Biochemist: The target is dipeptidyl peptidase 9, with this sequence: MSLKPLPQTGILSRHQKNITWHLPGTVEIEDQVEVLELLSGQCDYLDLTRLAVTGWSYGGYLSLMALAHRPNLFRLAIAGAPVVSWGLYDTGYTERYMDLPSANPEGYRAGSVLSYVNNLPDEENRLLIVQGMIDENVHFSHTNQLIQALIKAGKPYQLQIYPQERHCLRQLDSNEHYETKLISFLLNNL

The starting minibinder is: PRRPRRFFALNSYDPDGGSTTIIALLKPDYDDDDDDGDDEEDERRYLRALLRAAREASEAAAARRR

The two are predicted to dock like this:
Amino acid sequence: MSLKPLPQTGILSRHQKNITWHLPGTVEIEDQVEVLELLSGQCDYLDLTRLAVTGWSYGGYLSLMALAHRPNLFRLAIAGAPVVSWGLYDTGYTERYMDLPSANPEGYRAGSVLSYVNNLPDEENRLLIVQGMIDENVHFSHTNQLIQALIKAGKPYQLQIYPQERHCLRQLDSNEHYETKLISFLLNNL
Amino acid sequence: PRRPRRFFALNSYDPDGGSTTIIALLKPDYDDDDDDGDDEEDERRYLRALLRAAREASEAAAARRR
Repeated sequence: MSLKPLPQTGILSRHQKNITWHLPGTVEIEDQVEVLELLSGQCDYLDLTRLAVTGWSYGGYLSLMALAHRPNLFRLAIAGAPVVSWGLYDTGYTERYMDLPSANPEGYRAGSVLSYVNNLPDEENRLLIVQGMIDENVHFSHTNQLIQALIKAGKPYQLQIYPQERHCLRQLDSNEHYETKLISFLLNNL
Repeated sequence: PRRPRRFFALNSYDPDGGSTTIIALLKPDYDDDDDDGDDEEDERRYLRALLRAAREASEAAAARRR
């Protein structure tokens, strides 16, 4: 059951036919990287040694997975309100994409950021997590479990909390603060 | 370097999937070597505009998924 190297076997091909709906978090990032590499080959002005990835909600999840799976490609990740564990998320939404946990335990495990915390960088200033304290969609428990795992693994991180914000940053002060934080994080560390 | 850094943003969104922004530095312009020091506000202004555009694209993609 461990995440051993995927064989180039027909096992994965048969699983595609058997519709394990999604193993989220890897194919999406690899598709984006493929586009970026194609663009870099067509023009010589991109510096692919200095990449940051950011997103909010599901995009926060993808940003964490990108850093965890490609820590030598992505210098920085900024994950806003990230989904960290599919078992913690809205069952109706998750089951639509991943089936029941009992029917797809490997997909839930392999799709969870918590499974890859040890792959995150050891260097400071490569990960920024942003979370509204009273988020009603991606609950703070996602970020709480991520931070607990980061601490156990000895992994550095920065955390920006907005105490009165839910899933979306609504107040002008919070939005301006967030933009300033992102800009500073990028300029200081990219 | 003290030169204003320039950035490229690749927004990736799928009506059925997630949305992310990959931000890359642009390589320095070989002809641009003289004006330094005071362009940090231009970097911040440029990057702010870039990040706002990416956020708007992501929100539009999320709205279409509903």

Structural biologist: Every structure and binding outcome here comes from prediction, and none has been checked by experiment.

Biochemist: What happens when the binder takes K27M, L51M and R52N together?

Structural biologist: The variant ranks far worse. In the starting binder, loop residue K27 lies along target D44 through D47 and pairs with D44's charge. In the helix, L51 meets target L182 and L186, and R52 forms a salt bridge with target E179. The variant cannot be placed reliably, so losing those charge pairs is only a possible cause.

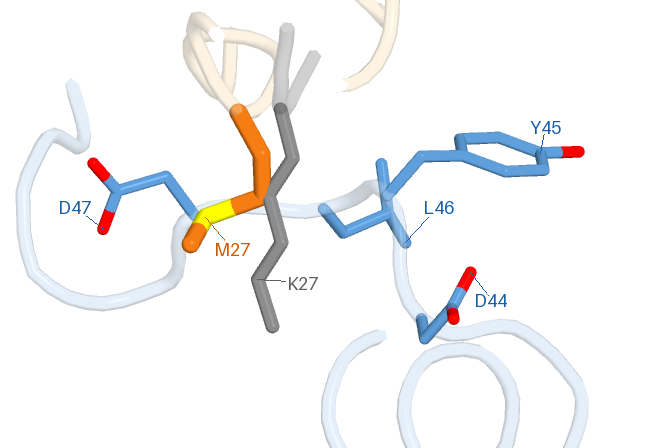
K27M beside target D44 through D47, with the old side chain gray, the new one orange and target residues blue. Only one of the repeated predictions is pictured each time, with dashes for its possible hydrogen bonds; some don't hold up in repeat predictions, and the text doesn't count them.

Biochemist: What about R48A, in the binder's helix?

Structural biologist: It is predicted to weaken binding. Arginine forms a salt bridge with target E179 and leans against I183, while alanine only grazes them. The long, positive side chain probably earns its place through both charge and shape.

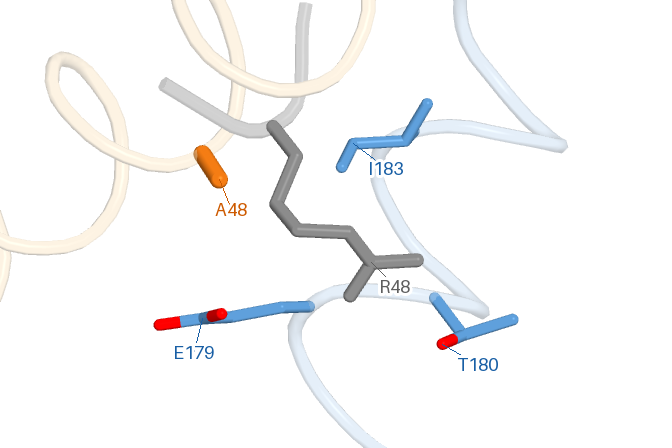
R48A with target E179, T180 and I183.

Biochemist: And I22L, in the binder's second strand?

Structural biologist: The ranking hardly moves, so the starting design remains the incumbent. Isoleucine nestles among target Q32, L36, L51, V53 and F74. Leucine keeps Q32, V53 and F74, while binder F8 picks up L36. This mostly hydrophobic patch seems to accept either shape.

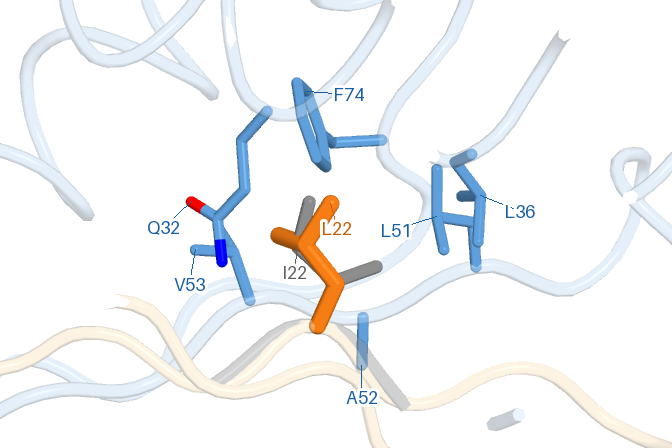
I22L among target Q32, L36, L51, V53 and F74.

Biochemist: How does the binder fare with Y13V, in its first strand, and A54V, in its helix?

Structural biologist: The calculation favors the pair, which becomes the incumbent. Neither old residue holds a steady contact; V13 just brushes target S13, and V54 makes no lasting contact. Binder D16 gains a hydrogen bond to target Y93, while binder T20 loses one to Q32. Valine generally suits strands, but the contacts explain little, and neither swap can claim the credit.

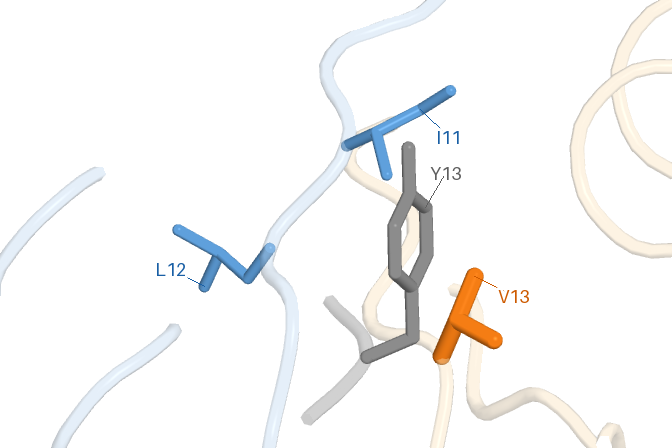
Y13V near target I11 and L12.

Biochemist: What does R65L do, near the binder's C-terminus?

Structural biologist: It ranks about level, and R65 stays. Arginine only skims target S13, and leucine has no steady partner, so there is probably little at stake.

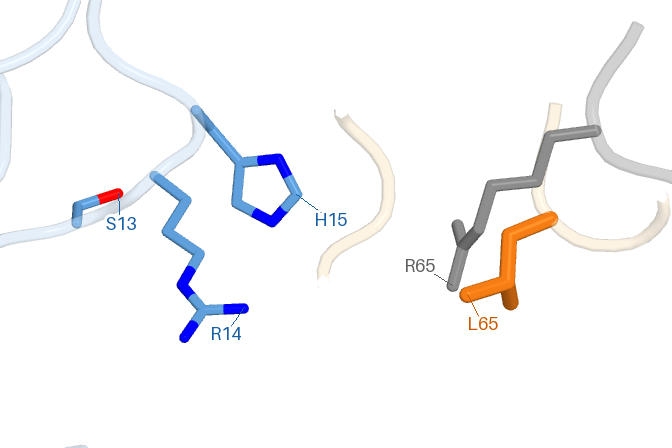
R65L near target S13, R14 and H15.

Biochemist: And A9S, in the binder's first strand?

Structural biologist: That swap is disfavored by the calculation. Neither residue touches the target consistently. Elsewhere, binder R44 loses its hydrogen bond to target S184, but binder T20 and L25 gain others, so the contacts leave the decline unexplained.

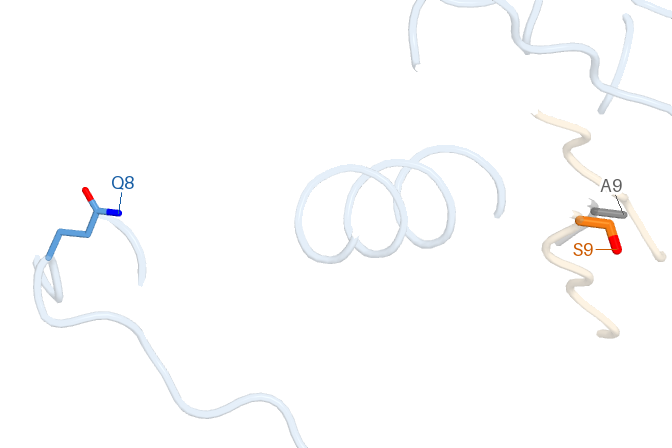
A9S near target Q8.

Biochemist: Suppose the binder takes K27G and E43G.

Structural biologist: Predicted binding weakens sharply. Glycine at 27 keeps the backbone hydrogen bond to target Y45 but gives up lysine's fit along D44 through D47. In the helix, G43 loses glutamate's contact with target L187. Lost surface and a floppier backbone could both contribute, and the swaps can't be separated.

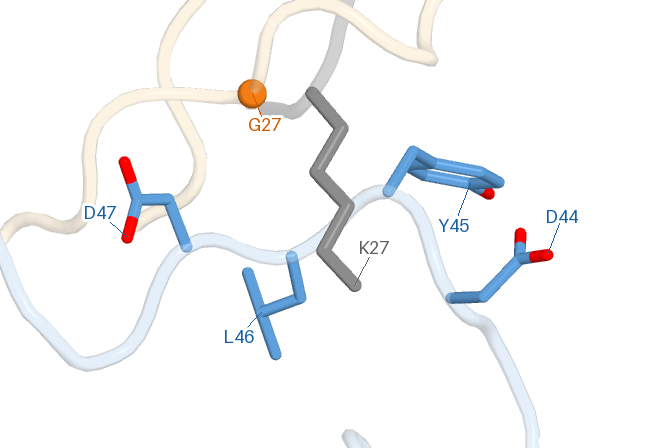
K27G beside target D44 through D47.

Biochemist: What comes of N11A, in the binder's first strand?

Structural biologist: This variant ranks better and takes over as the incumbent. Asparagine makes only glancing contact with target Q32, whereas A11 forms backbone hydrogen bonds with target G10 and L12. Binder F8 also gains target Q8 and T9, and binder D14 reaches target K17. The smaller side chain plausibly lets the strand pair with the target's N-terminal strand.

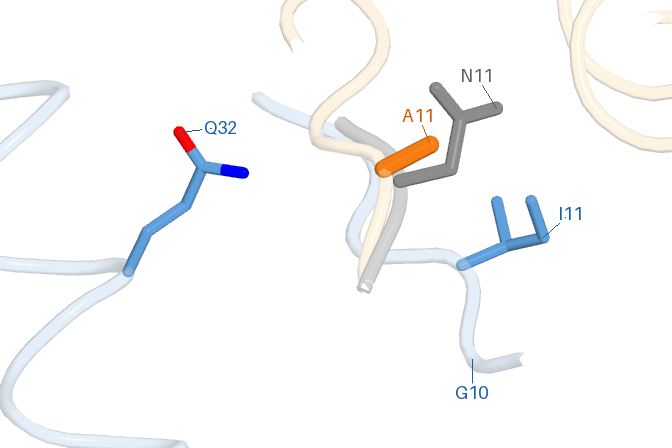
N11A with target G10, I11 and Q32.

Biochemist: How about V13Q, L50Q and R52D on the binder?

Structural biologist: Together they rank worse. In the incumbent, V13 pairs its backbone with target L12 and R14, and helix residue L50 touches target Q8; the glutamines keep none of this. R52D replaces the salt bridge to target E179 with a nearby negative charge. Repulsion and lost strand pairing are both plausible causes.

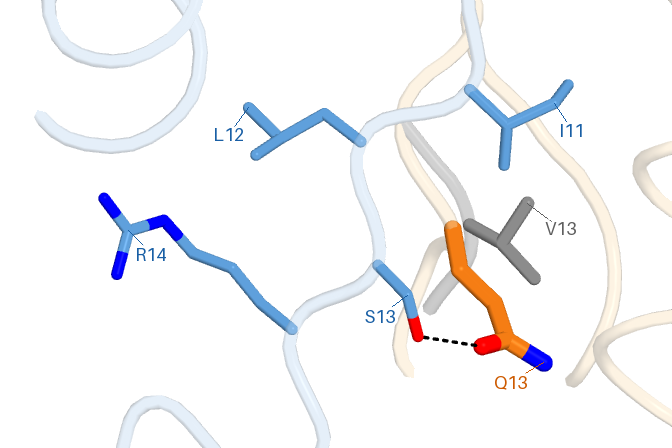
V13Q alongside target I11 through R14.

Biochemist: And the binder with I23W, in the second strand, plus R52Y?

Structural biologist: The calculation is essentially indifferent, so neither is kept. Tryptophan preserves isoleucine's backbone bond to target A52 and contact with L186, adding contact with A52 and a hydrogen bond to T54. Tyrosine trades the salt bridge with target E179 for a hydrogen bond and close contact. Meanwhile, binder F8 and A9 slip from target Q8, perhaps offsetting any gain.

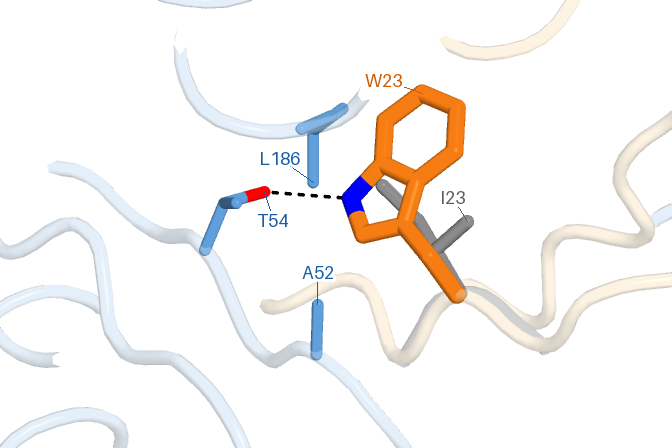
I23W with target A52, T54 and L186.

Biochemist: What about D29T, in a binder loop?

Structural biologist: Predicted binding is much the same, and D29 stays. Neither residue engages the target steadily. Contacts reshuffle around the binder's first strand, with no evident net effect.

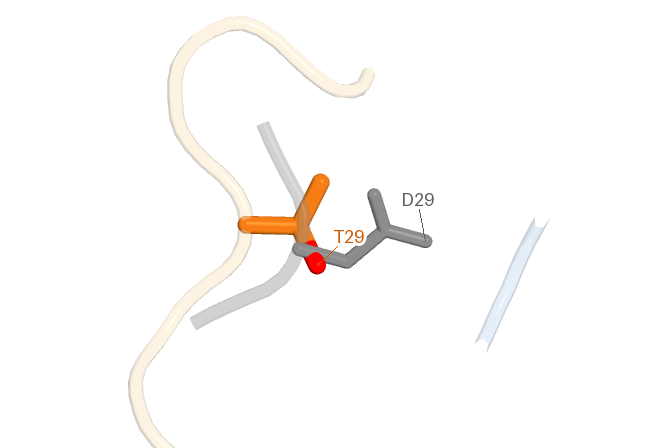
D29T, with no target residue close enough to be drawn.

Biochemist: What if the binder carries D16H, I22P and L25A?

Structural biologist: The calculation strongly disfavors that combination. In the loop, histidine gives up aspartate's salt bridge to target K17, though it gains contact with Y58 and Y97. In the second strand, A25 trades target L190 for contact and a backbone bond with R50. P22 loses target L51, V53 and F74. Proline lacks a backbone NH and fits strands poorly, making it a suspect, though it isn't tested alone.

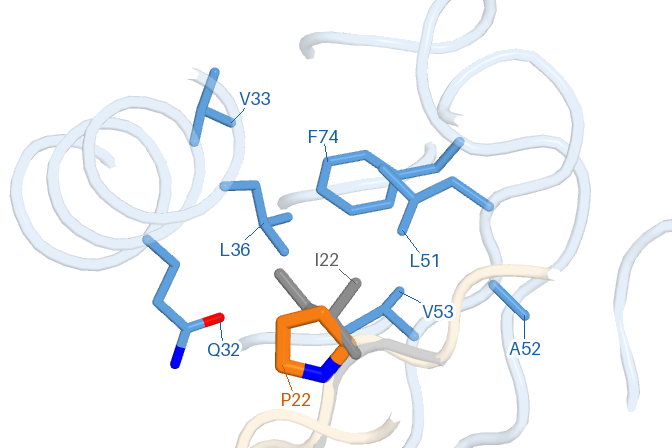
I22P among target Q32, L36, L51, V53 and F74.

Biochemist: And G18D, L25A and E43D on the binder?

Structural biologist: This set is predicted to strengthen binding and becomes the incumbent. Where glycine has no steady partner, D18 in the second strand forms a salt bridge with target K17 and rests against Y58. A25 again exchanges target L190 for R50, keeping its backbone bond to D47, and D43 preserves the contact with target L187. The new charge pair may help, but no swap is isolated. L25A evidently can belong to a favored design.

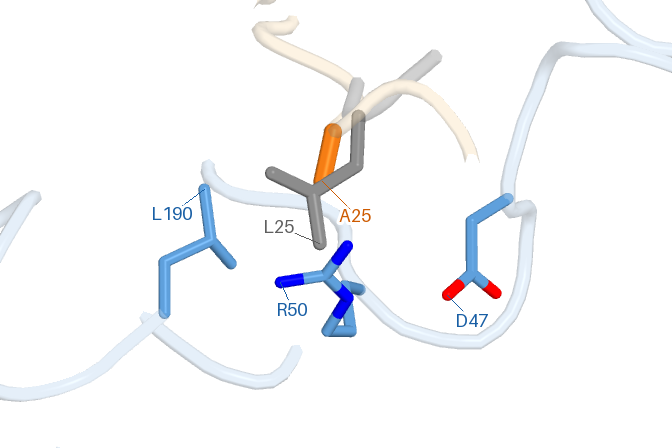
L25A with target D47, R50 and L190.

Biochemist: What does A57E do in the binder's helix?

Structural biologist: It leaves the ranking about where it is, so alanine stays. Both residues touch target I11, and glutamate adds a hydrogen bond to T9. That may be balanced by binder K27 losing contact with target D44, and binder L51 with target L186.

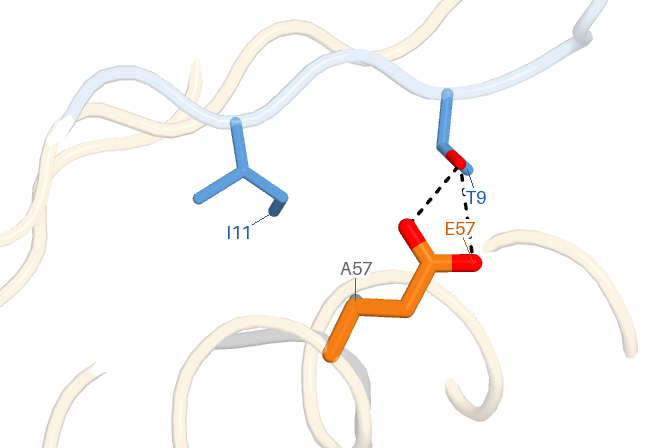
A57E with target T9 and I11.

Biochemist: And L26M, in the loop after the binder's second strand?

Structural biologist: The calculation shows no real preference, and leucine is retained. Leucine touches target Y45 and L46, methionine just Y45. Either hydrophobic side chain appears adequate.

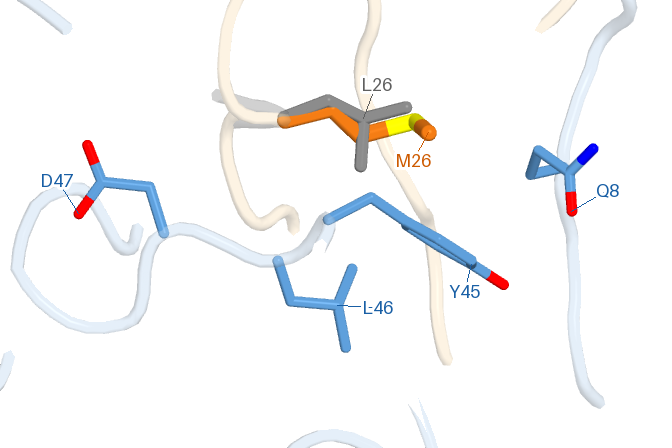
L26M with target Y45, L46 and D47.

Biochemist: Which design comes out best overall?

Structural biologist: The one carrying N11A, Y13V, G18D, L25A, E43D and A54V. It ranks far better than the start, with a confidently predicted interface. Its sequence is: PRRPRRFFALASVDPDGDSTTIIAALKPDYDDDDDDGDDEEDDRRYLRALLRAVREASEAAAARRR

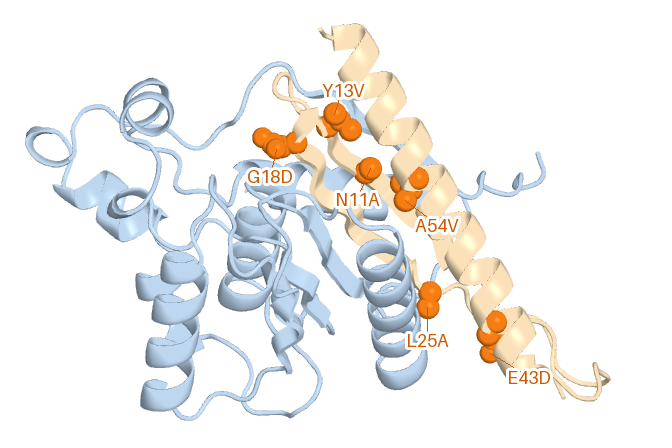
The whole final complex, with the target pale blue, the binder pale orange and side chains that differ from the start as orange spheres.

Biochemist: So what does this target want from a binder?

Structural biologist: The predictions favor backbone pairing along both binder strands: positions 9, 11 and 13 with target Q8 through R14, and 21, 23 and 25 with target T54, A52, R50 and D47. Alanine is preferred to asparagine at 11 and to serine at 9, and valine at 13 belongs to the best design.

Hydrophobic side chains carry much of the modelled interface. Binder F8 and L10 cover the area around target L36, isoleucine or leucine at 22 meets target F74, and binder F7, L47 and L51 line the target stretch from L182 to L190.

Charges are best matched locally, with binder aspartates at 14, 16 and 18 around target K17, and arginine at 48 facing target E179. Position 52 also suits arginine, although a variant with tyrosine there holds level.

The predictions argue against trimming binder R48 to alanine. More tentatively, since these swaps come only in combinations, they argue against replacing K27, or putting proline at 22, glycine at 43 or a negative charge at 52.